# Swapping residues on a nanobody against a *Sulfobacillus* nucleotidyltransferase

The target here is a predicted nucleotidyltransferase from *Sulfobacillus thermosulfidooxidans*, possibly one domain of it. All structures and binding outcomes below come from computation; nothing was measured at the bench.

Target sequence: MLHPVIVQHLDALRALCEQEQISQCVIFGSATRTDFRAGISDVDIIVTFEPDQVVTAFRLSRLAQTISQIVGHSVDLHTWSEIHPKIQSIIKRNGVTIFERRAG

Starting nanobody: QVQLQESGGGLVQAGGSLRLSCAASGITLSKYLMAWYRQTPGKQRERIAIILTNGYTIYVDSVKGRFTISRDDAKNTMYLQMNSLIPEDTAVYYCNLNNPGYRETEEFWGRGTQVTVSS

Computed backbone of the complex, before any changes:
């Protein structure tokens, strides 16, 4: 379940994913639980870009700032390769996928 | 006292264009996340275009490539240029200012302007 503070901006977040050539966006951590503290908690997000995209630290930083402005919270933005495999399993089970591009 | 006033709506043929304006008083637009919403009868209000404080724009798929949101800070006015209009674009269009936050979001709405696209 996704915190209402985030739910109210899903339209903008999904549109941003389209514009930024993102193929998957997963929210995890406290924003998917009842212990999320509005105005205090960071929003943890994993993005995957389309295969032909160049992913730089600058691009990720700009994307995090853009999402942060939309949702009104600091955003910690990650890629799957940065996440320890044991934690990846937890995120795949408990995370909320808000955007996933369908093939074709 | 904050007031948002939309103008530029009306009746237009399919394929035509309209430019909507949202003039603000009592508030500085550039401090806010600015958006256009639209609502058709029986449906929830839909946010279709956003301009962030740094000028970054976001559009939903149904309008991307046809609509352009912009602002003129000197005139304290936001615009929506709508091209290649189709009957499905018929709706009441609202301007919105938002300063998103977790606790108390500052949000302002215009009264809306009707856009009707005839086939």
């Amino acid at each position: 379940m996704l915190h209402p503070v985030i739910v109210q901006h899903l339209d903008a977040l999904r549109a941003l994913c389209e514009q930024e050539q993102i193929s998957q966006c997963v929210i995890f951590g406290s924003a998917t639980r009842t212990d999320f503290r509005a105005g205090i908690s960071d929003v943890d997000i994993i993005v995957t870009f389309e295969p032909d995209q160049v992913v730089t630290a600058f691009r990720l930083s700009r994307l995090a700032q853009t999402i942060s402005q939309i949702v009104g919270h600091s955003v910690d933005l990650h890629t799957w390769s940065e996440i320890h495999p044991k934690i990846q399993s937890i995120i795949k089970r408990n995370g909320v996928t808000i955007f996933e591009r369908r093939a074709g | 006292q904050v007031q948002l006033q939309e103008s530029g709506g009306g009746l237009v043929q399919a394929g035509g264009s309209l430019r909507l304006s949202c003039a603000a008083s009592g508030i500085t637009l550039s401090k806010y996340l600015m958006a256009w919403y639209r609502q058709t009868p029986g449906k929830q209000r839909e946010r279709i275009a956003i301009i962030l404080t740094n000028g970054y724009t976001i559009y939903v798929d149904s309008v991307k490539g046809r609509f352009t949101i912009s602002r003129d800070d000197a005139k304290n006015t936001m615009y929506l240029q709508m091209n290649s209009l189709i009957p499905e674009d018929t709706a009441v269009y609202y301007c919105n200012l938002n300063n998103p936050g977790y606790r108390e979001t500052e949000e302002f709405w215009g009264r809306g302007t009707q856009v009707t696209v005839s086939s």

Numbering simply runs along each chain as shown, not by an antibody scheme. In the starting model, CDR2 does most of the work, lying against helical parts of the target. The binder's Ile58 sits on the target's Ala15, Leu16 and Ile70, Ile50 covers Ala12, and Leu52 rests on Thr66 and Gln69. Tyr56 packs on Leu16 and Thr66 and hydrogen-bonds to Glu20, while Thr53 hydrogen-bonds to Gln69. From the framework, the binder's Arg47 forms a salt bridge with the target's Asp11, and Asp61 sits uncomfortably near Glu18, a like charge. Each variant below is compared with the template, meaning the best design so far.

## p.Leu33Ile/p.Tyr102Gly

With the starting design as the baseline, p.Leu33Ile/p.Tyr102Gly is predicted to lower affinity for the target, so the template stays. In the template, Leu33 in CDR1 lightly touches the target's Gln69 and Ile70, and Tyr102 in CDR3 grazes Gly39. The model can't place the variant reliably. Glycine removes a whole aromatic side chain, which may contribute, but the pair can't be separated.

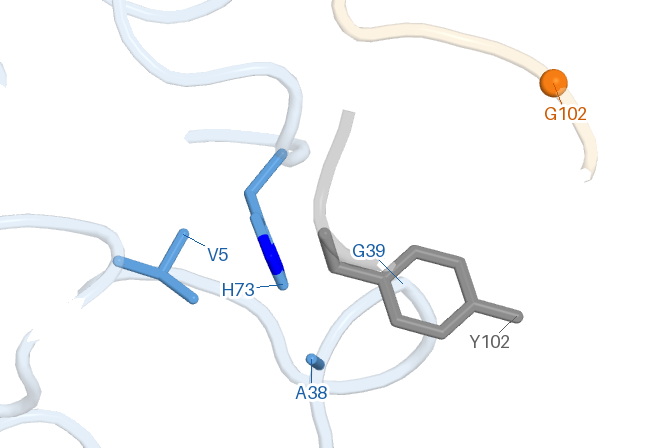
Close-up of p.Tyr102Gly laid onto the earlier pose, with the old side chain gray, the new one orange and target residues Val5, Ala38, Gly39 and His73 blue. Throughout, dashed lines are the polar contacts of just the one model drawn; only those that persist from model to model count as bonds in the text.

## p.Leu29Ile/p.Tyr102Arg

With p.Leu29Ile/p.Tyr102Arg in place, the binder is expected to match the template, which is kept. Residue 29, in CDR1, has no steady contact with the target before or after. At 102, the light touch on the target's Gly39 disappears and arginine finds no lasting partner. Little changes at either position, in line with the level result.

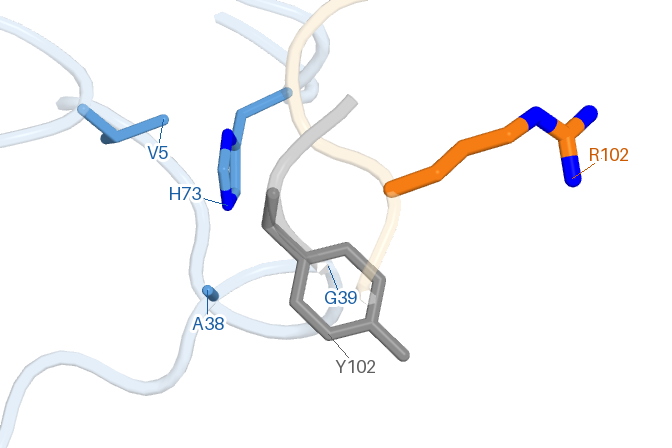
Close-up of p.Tyr102Arg beside target residues Val5, Ala38, Gly39 and His73.

## p.Tyr102Arg

According to the structural model, p.Tyr102Arg alone increases predicted binding to the target, and it becomes the new template. Arg102 still makes no steady contact itself. The differences are in CDR2: Asn54 now packs on the target's Gln69 and hydrogen-bonds to it through its backbone, while Leu52 moves its packing from Gln69 to Ile70. Those Asn54 contacts may account for the gain, but how a CDR3 swap would bring them about isn't clear. Nor do the contacts say why adding p.Leu29Ile gave only a tie.

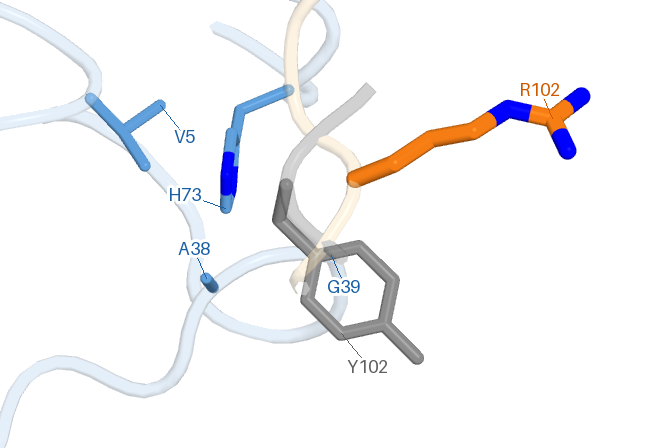
Close-up of p.Tyr102Arg on its own, with target residues Val5, Ala38, Gly39 and His73.

## p.Thr53Ser/p.Asn54Lys

Measured against the new template, p.Thr53Ser/p.Asn54Lys is predicted to lower affinity for the target, and it is dropped. Both positions are in CDR2 and both start out on the target's Gln69. In the variant, which adopts a different pose, Ser53 hydrogen-bonds to Gln19 instead, and Lys54 packs on Ala15 and forms a salt bridge with Glu18. The opposite charges pair sensibly, but that apparently doesn't repay the lost hold on Gln69. Which swap matters more is unknown.

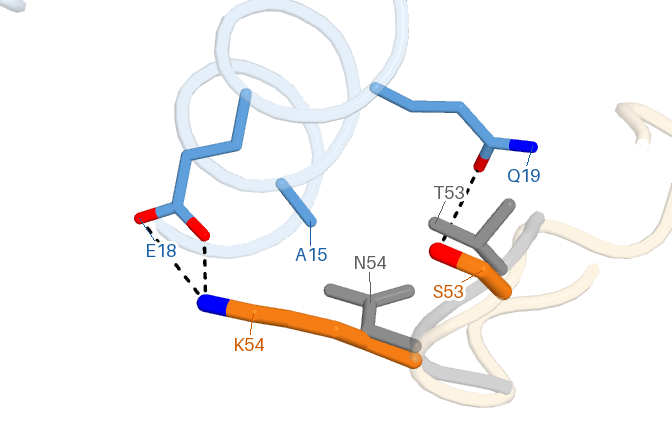
Close-up of p.Thr53Ser/p.Asn54Lys near target residues Ala15, Glu18 and Gln19, with the old binder laid onto the new pose.

## p.Asn54Asp

With p.Asn54Asp in place, the binder is predicted to outperform the template, and the swap is carried forward. Asn54 packs on the target's Gln69 and hydrogen-bonds to it through its backbone. Asp54 keeps that backbone bond and adds a side-chain hydrogen bond to the same glutamine, while nearby Leu52 packs on Gln69 again. The extra polar contact probably helps: aspartate is about the size of asparagine, so it fits the same space.

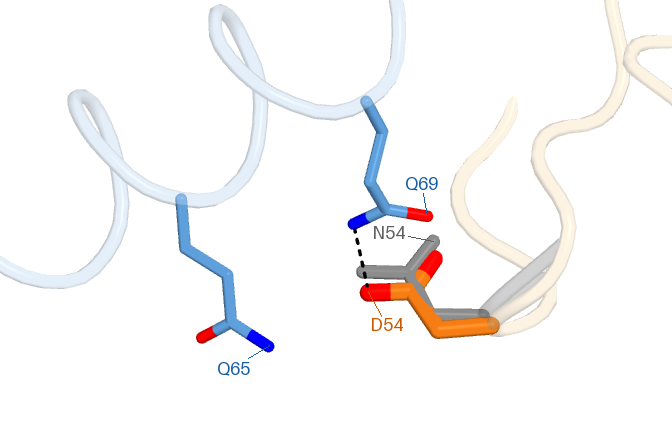
Close-up of p.Asn54Asp with target residues Gln65 and Gln69.

## p.Thr53Asp/p.Gly101Arg

According to the structural model, p.Thr53Asp/p.Gly101Arg decreases predicted binding to the target, so the template holds. Thr53's side-chain hydrogen bond to the target's Gln69 gives way to one from the backbone of Asp53. In CDR3, Gly101 loses its backbone-to-backbone hydrogen bond with Gly39, and Arg101 only skims Gly72. Leu33 also comes off Ile70, and Pro100 off His9. A bulky arginine in place of glycine may disturb this close contact, though Asp53 could share the blame.

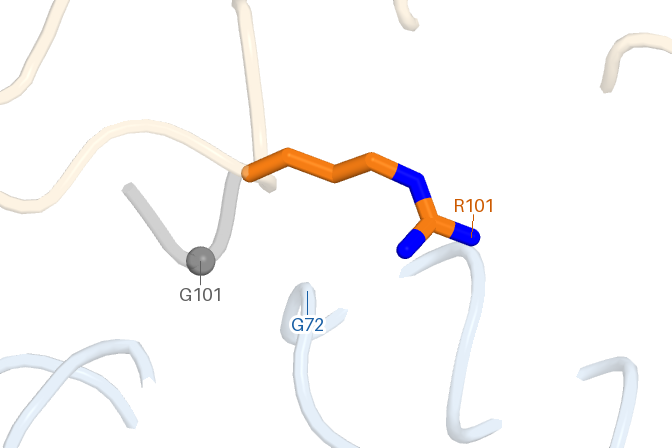
Close-up of p.Gly101Arg near target residue Gly72, with the old binder laid onto the new pose.

## p.Leu52Val/p.Thr57Ser

Relative to the template, p.Leu52Val/p.Thr57Ser is predicted to raise affinity for the target, and both swaps go into the new template. These CDR2 changes each trim a side chain slightly. Val52 still packs on the target's Gln69 but gives up Ile70, and Ser57 keeps the backbone hydrogen bond to Gln19. On paper a contact is lost, so the contacts don't explain the gain, and neither swap can claim it alone.

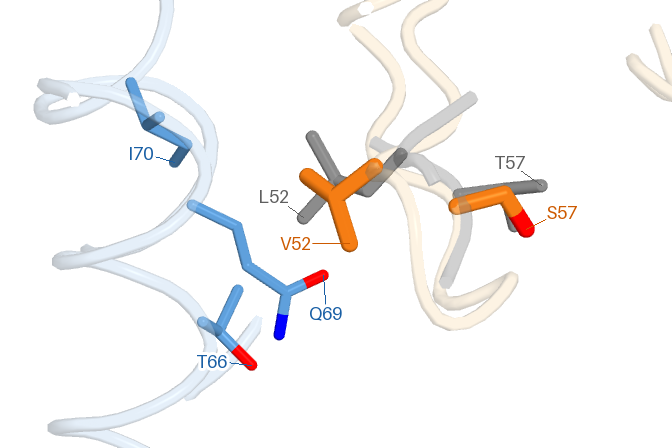
Close-up of p.Leu52Val/p.Thr57Ser with target residues Thr66, Gln69 and Ile70.

## p.Tyr56Leu

With p.Tyr56Leu in place, the binder is predicted to fall far behind the template, which is retained. Tyr56 in CDR2 packs on the target's Leu16 and Thr66 and hydrogen-bonds to Gln19 and Glu20. Leu56 only brushes these four residues. The pose shifts too, costing Leu33 its packing on Ile70 and Arg47 its salt bridge with Asp11. Leucine has neither a ring nor a polar group, which likely leaves this mixed greasy and polar patch poorly served.

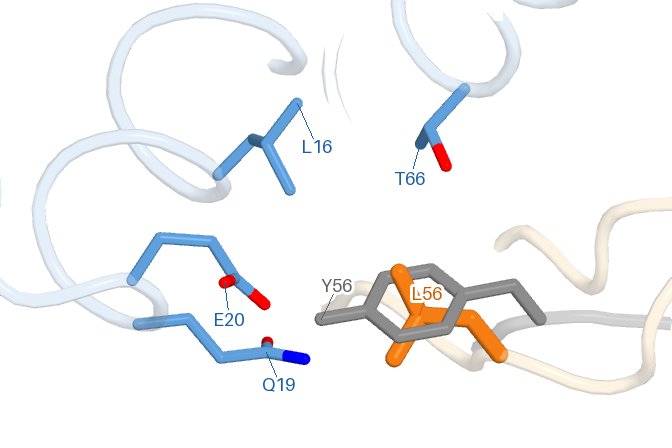
Close-up of p.Tyr56Leu with target residues Leu16, Gln19, Glu20 and Thr66.

## p.Ile58Leu

According to the structural model, p.Ile58Leu strongly decreases predicted binding to the target, and the template is unchanged. Ile58 in CDR2 packs on the target's Ala15, Leu16 and Ile70. Leu58 keeps the first two but trades Ile70 for Gln19. The pose shifts, and again Leu33 leaves Ile70 and Arg47 loses its salt bridge with Asp11. The two side chains are equally greasy, so their different shapes are the likelier cause.

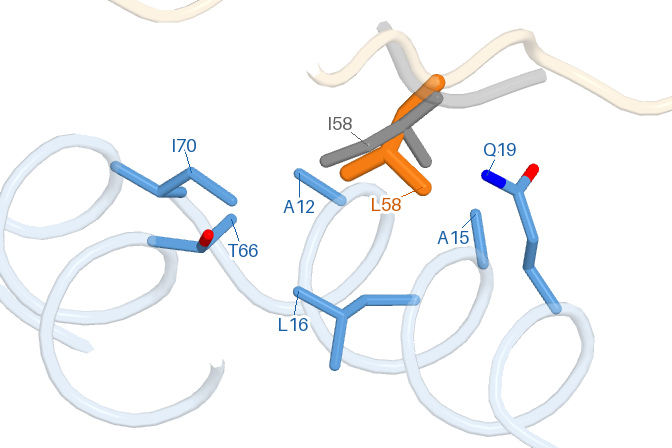
Close-up of p.Ile58Leu with target residues Ala12, Ala15, Leu16, Gln19, Thr66 and Ile70.

## p.Val52Leu/p.Gly101Asp

Next to the template, p.Val52Leu/p.Gly101Asp is predicted to lower affinity for the target by a wide margin, and it is set aside. Leu52 packs on the target's Gln69 and picks up Thr66. Gly101, though, starts with backbone hydrogen bonds to Gly39, Val71 and His73, and Asp101 has no steady contact at all. The loss of that backbone network is the more visible damage, though the pair leaves the blame open.

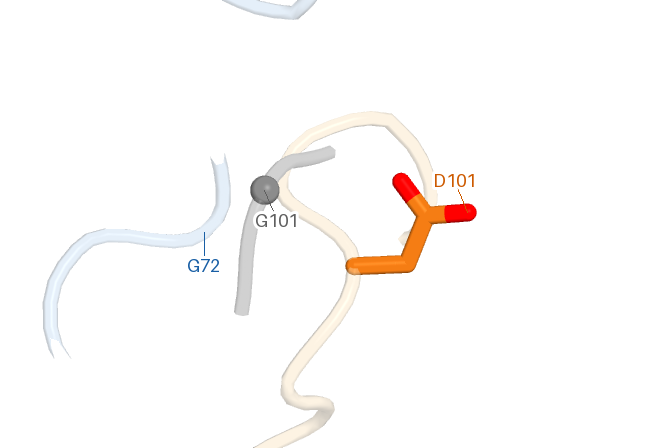
Close-up of p.Gly101Asp near target residue Gly72, with the old binder laid onto the new pose.

## p.Val52Ile/p.Thr105Met

With p.Val52Ile/p.Thr105Met in place, the binder is predicted to do far worse than the template, which stays. Ile52 keeps the target's Gln69 and adds Thr66. In CDR3, Thr105 hydrogen-bonds to Gln8, whereas Met105 can only pack on it. Asp54 also loses its side-chain hydrogen bond to Gln69. Replacing a polar side chain with a greasy one beside a glutamine may hurt, but Ile52 isn't cleared.

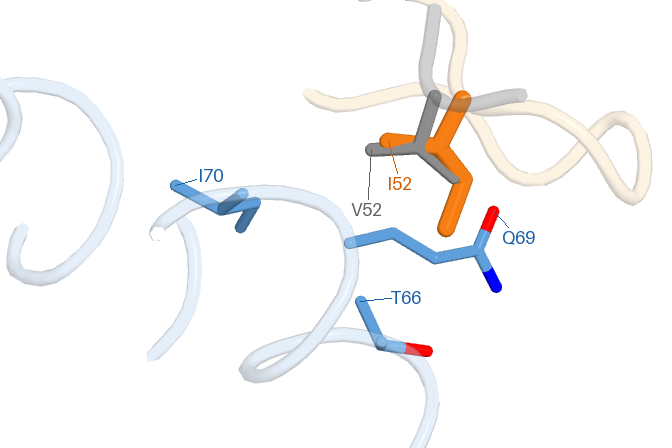
Close-up of p.Val52Ile with target residues Thr66, Gln69 and Ile70.

## p.Gly101Phe

According to the structural model, p.Gly101Phe sharply decreases predicted binding to the target, so it isn't kept. Phe101 does pack on the target's Gly72 and His73, but the backbone hydrogen bonds Gly101 made to Gly39, Val71 and His73 are gone, and Pro100 no longer packs on His9. With a single swap, the result can be pinned on this position: the large ring probably prevents the close backbone approach.

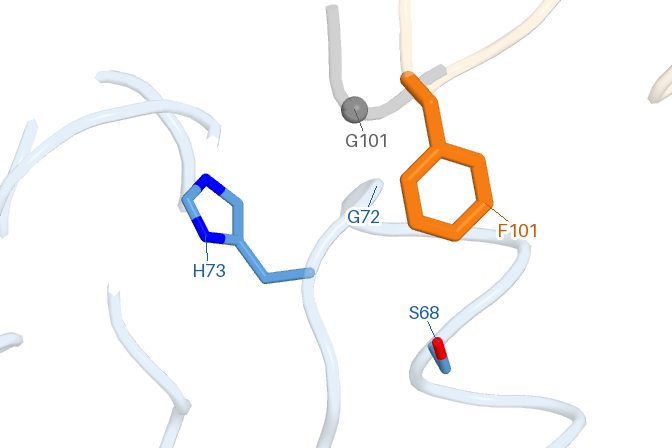
Close-up of p.Gly101Phe near target residues Ser68, Gly72 and His73, with the old binder laid onto the new pose.

## p.Tyr59Phe

Starting from the same template, p.Tyr59Phe is predicted to lower affinity for the target by a large amount, and it is rejected. The swap removes just one hydroxyl, and residue 59 in CDR2 keeps its backbone hydrogen bond to the target's Gln19. Elsewhere, Leu33 leaves Ile70, Ile50 leaves Ala12, and Arg47 loses its hydrogen bond to the backbone of Gln8. The contacts at 59 itself don't explain so large a drop.

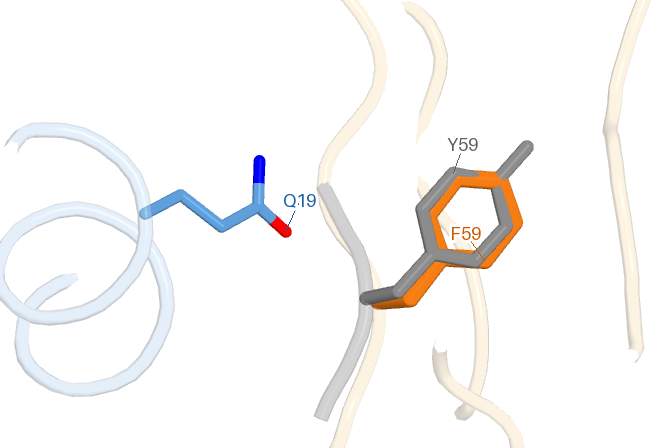
Close-up of p.Tyr59Phe with target residue Gln19.

## p.Pro100Leu/p.Gly101Ala

With p.Pro100Leu/p.Gly101Ala in place, the binder is predicted to trail the template badly, and the template remains. Pro100 in CDR3 packs on the target's His9, Ile70, Val71 and Gly72, while Leu100 merely grazes Gln69 and Ile70. Ala101 keeps none of glycine's backbone hydrogen bonds. Even alanine's small side chain may be too much at 101, but the change at 100 clouds that reading.

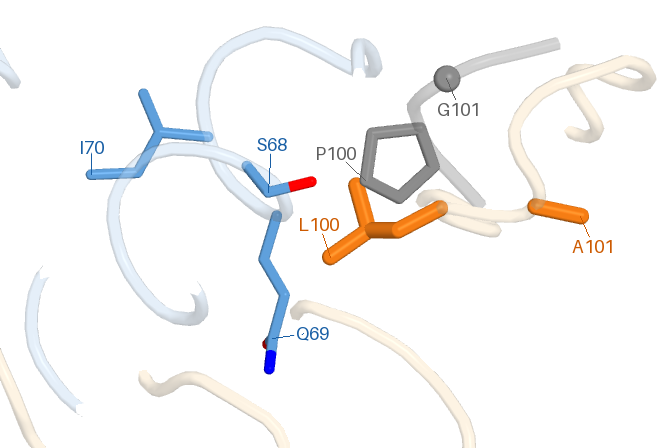
Close-up of p.Pro100Leu/p.Gly101Ala near target residues Ser68, Gln69 and Ile70, with the old binder laid onto the new pose.

## p.Pro100Gln/p.Thr105Ile

According to the structural model, p.Pro100Gln/p.Thr105Ile greatly decreases predicted binding to the target, and it goes no further. Gln100 swaps proline's broad packing for a hydrogen bond to the target's His9. Ile105 can't replace the threonine's hydrogen bond to Gln8 and finds no steady contact. One new polar contact seems a poor exchange for those losses, whichever swap costs more.

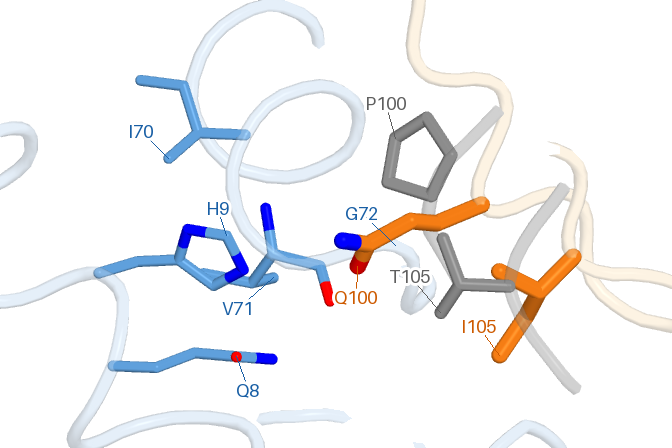
Close-up of p.Pro100Gln/p.Thr105Ile near target residues Gln8, His9, Ile70, Val71 and Gly72, with the old binder laid onto the new pose.

## p.Leu33Arg

Set against the template, p.Leu33Arg is predicted to lower affinity for the target dramatically, and it isn't adopted. Leu33 in CDR1 packs on the target's Ile70. With arginine there, the model finds no placement it can trust. A charged side chain is a likely mismatch for a greasy isoleucine.

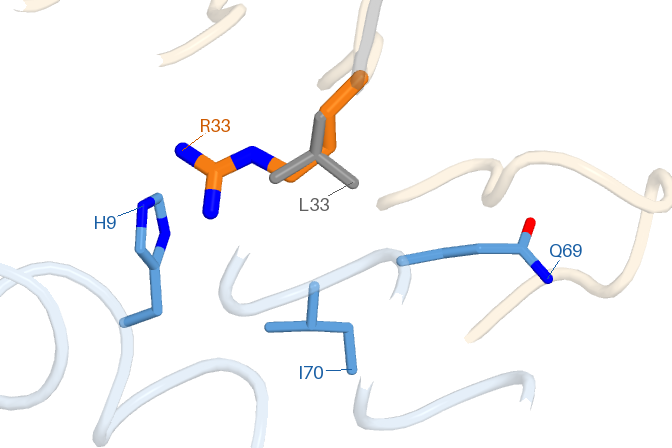
Close-up of p.Leu33Arg laid onto the earlier pose, with target residues His9, Gln69 and Ile70.

## Where the design ends up

The overall best is the template carrying p.Leu52Val/p.Asn54Asp/p.Thr57Ser/p.Tyr102Arg, predicted to bind far better than the start, with a confidently modelled interface.

Final nanobody: QVQLQESGGGLVQAGGSLRLSCAASGITLSKYLMAWYRQTPGKQRERIAIIVTDGYSIYVDSVKGRFTISRDDAKNTMYLQMNSLIPEDTAVYYCNLNNPGRRETEEFWGRGTQVTVSS

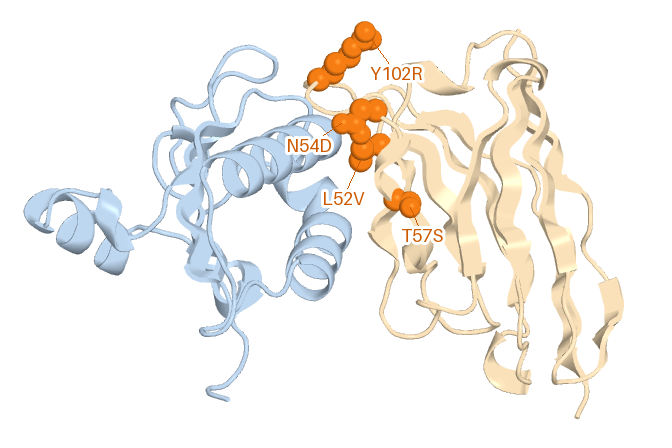
The whole final complex, with the target pale blue, the binder pale orange and the side chains that differ from the start as orange spheres.

## What this target wants from a binder

The predictions favor a snug, mostly greasy CDR2 with well-placed polar contacts. Keep isoleucine at 58 for the target's Ala15, Leu16 and Ile70; even leucine fares far worse. Keep tyrosine at 56, where both ring and polar group find partners, and at 59, although the reason there is unclear. Aspartate suits 54, facing Gln69. Threonine at 53 also serves Gln69, and its replacements lost only in pairs. Valine at 52 and serine at 57 came in together, so their separate worth is unknown.

In CDR3, glycine at 101 looks essential for close backbone contact: phenylalanine failed alone, and arginine, aspartate and alanine failed in pairs. Proline at 100 and threonine at 105 look worth keeping, though they too were tested only in pairs. Arginine at 102 is favored without a visible contact to explain it. In CDR1, leucine at 33 meets Ile70, and a charge there should be avoided. Arg47, paired with Asp11, and Ile50, on Ala12, were never varied, but both hold contacts worth protecting.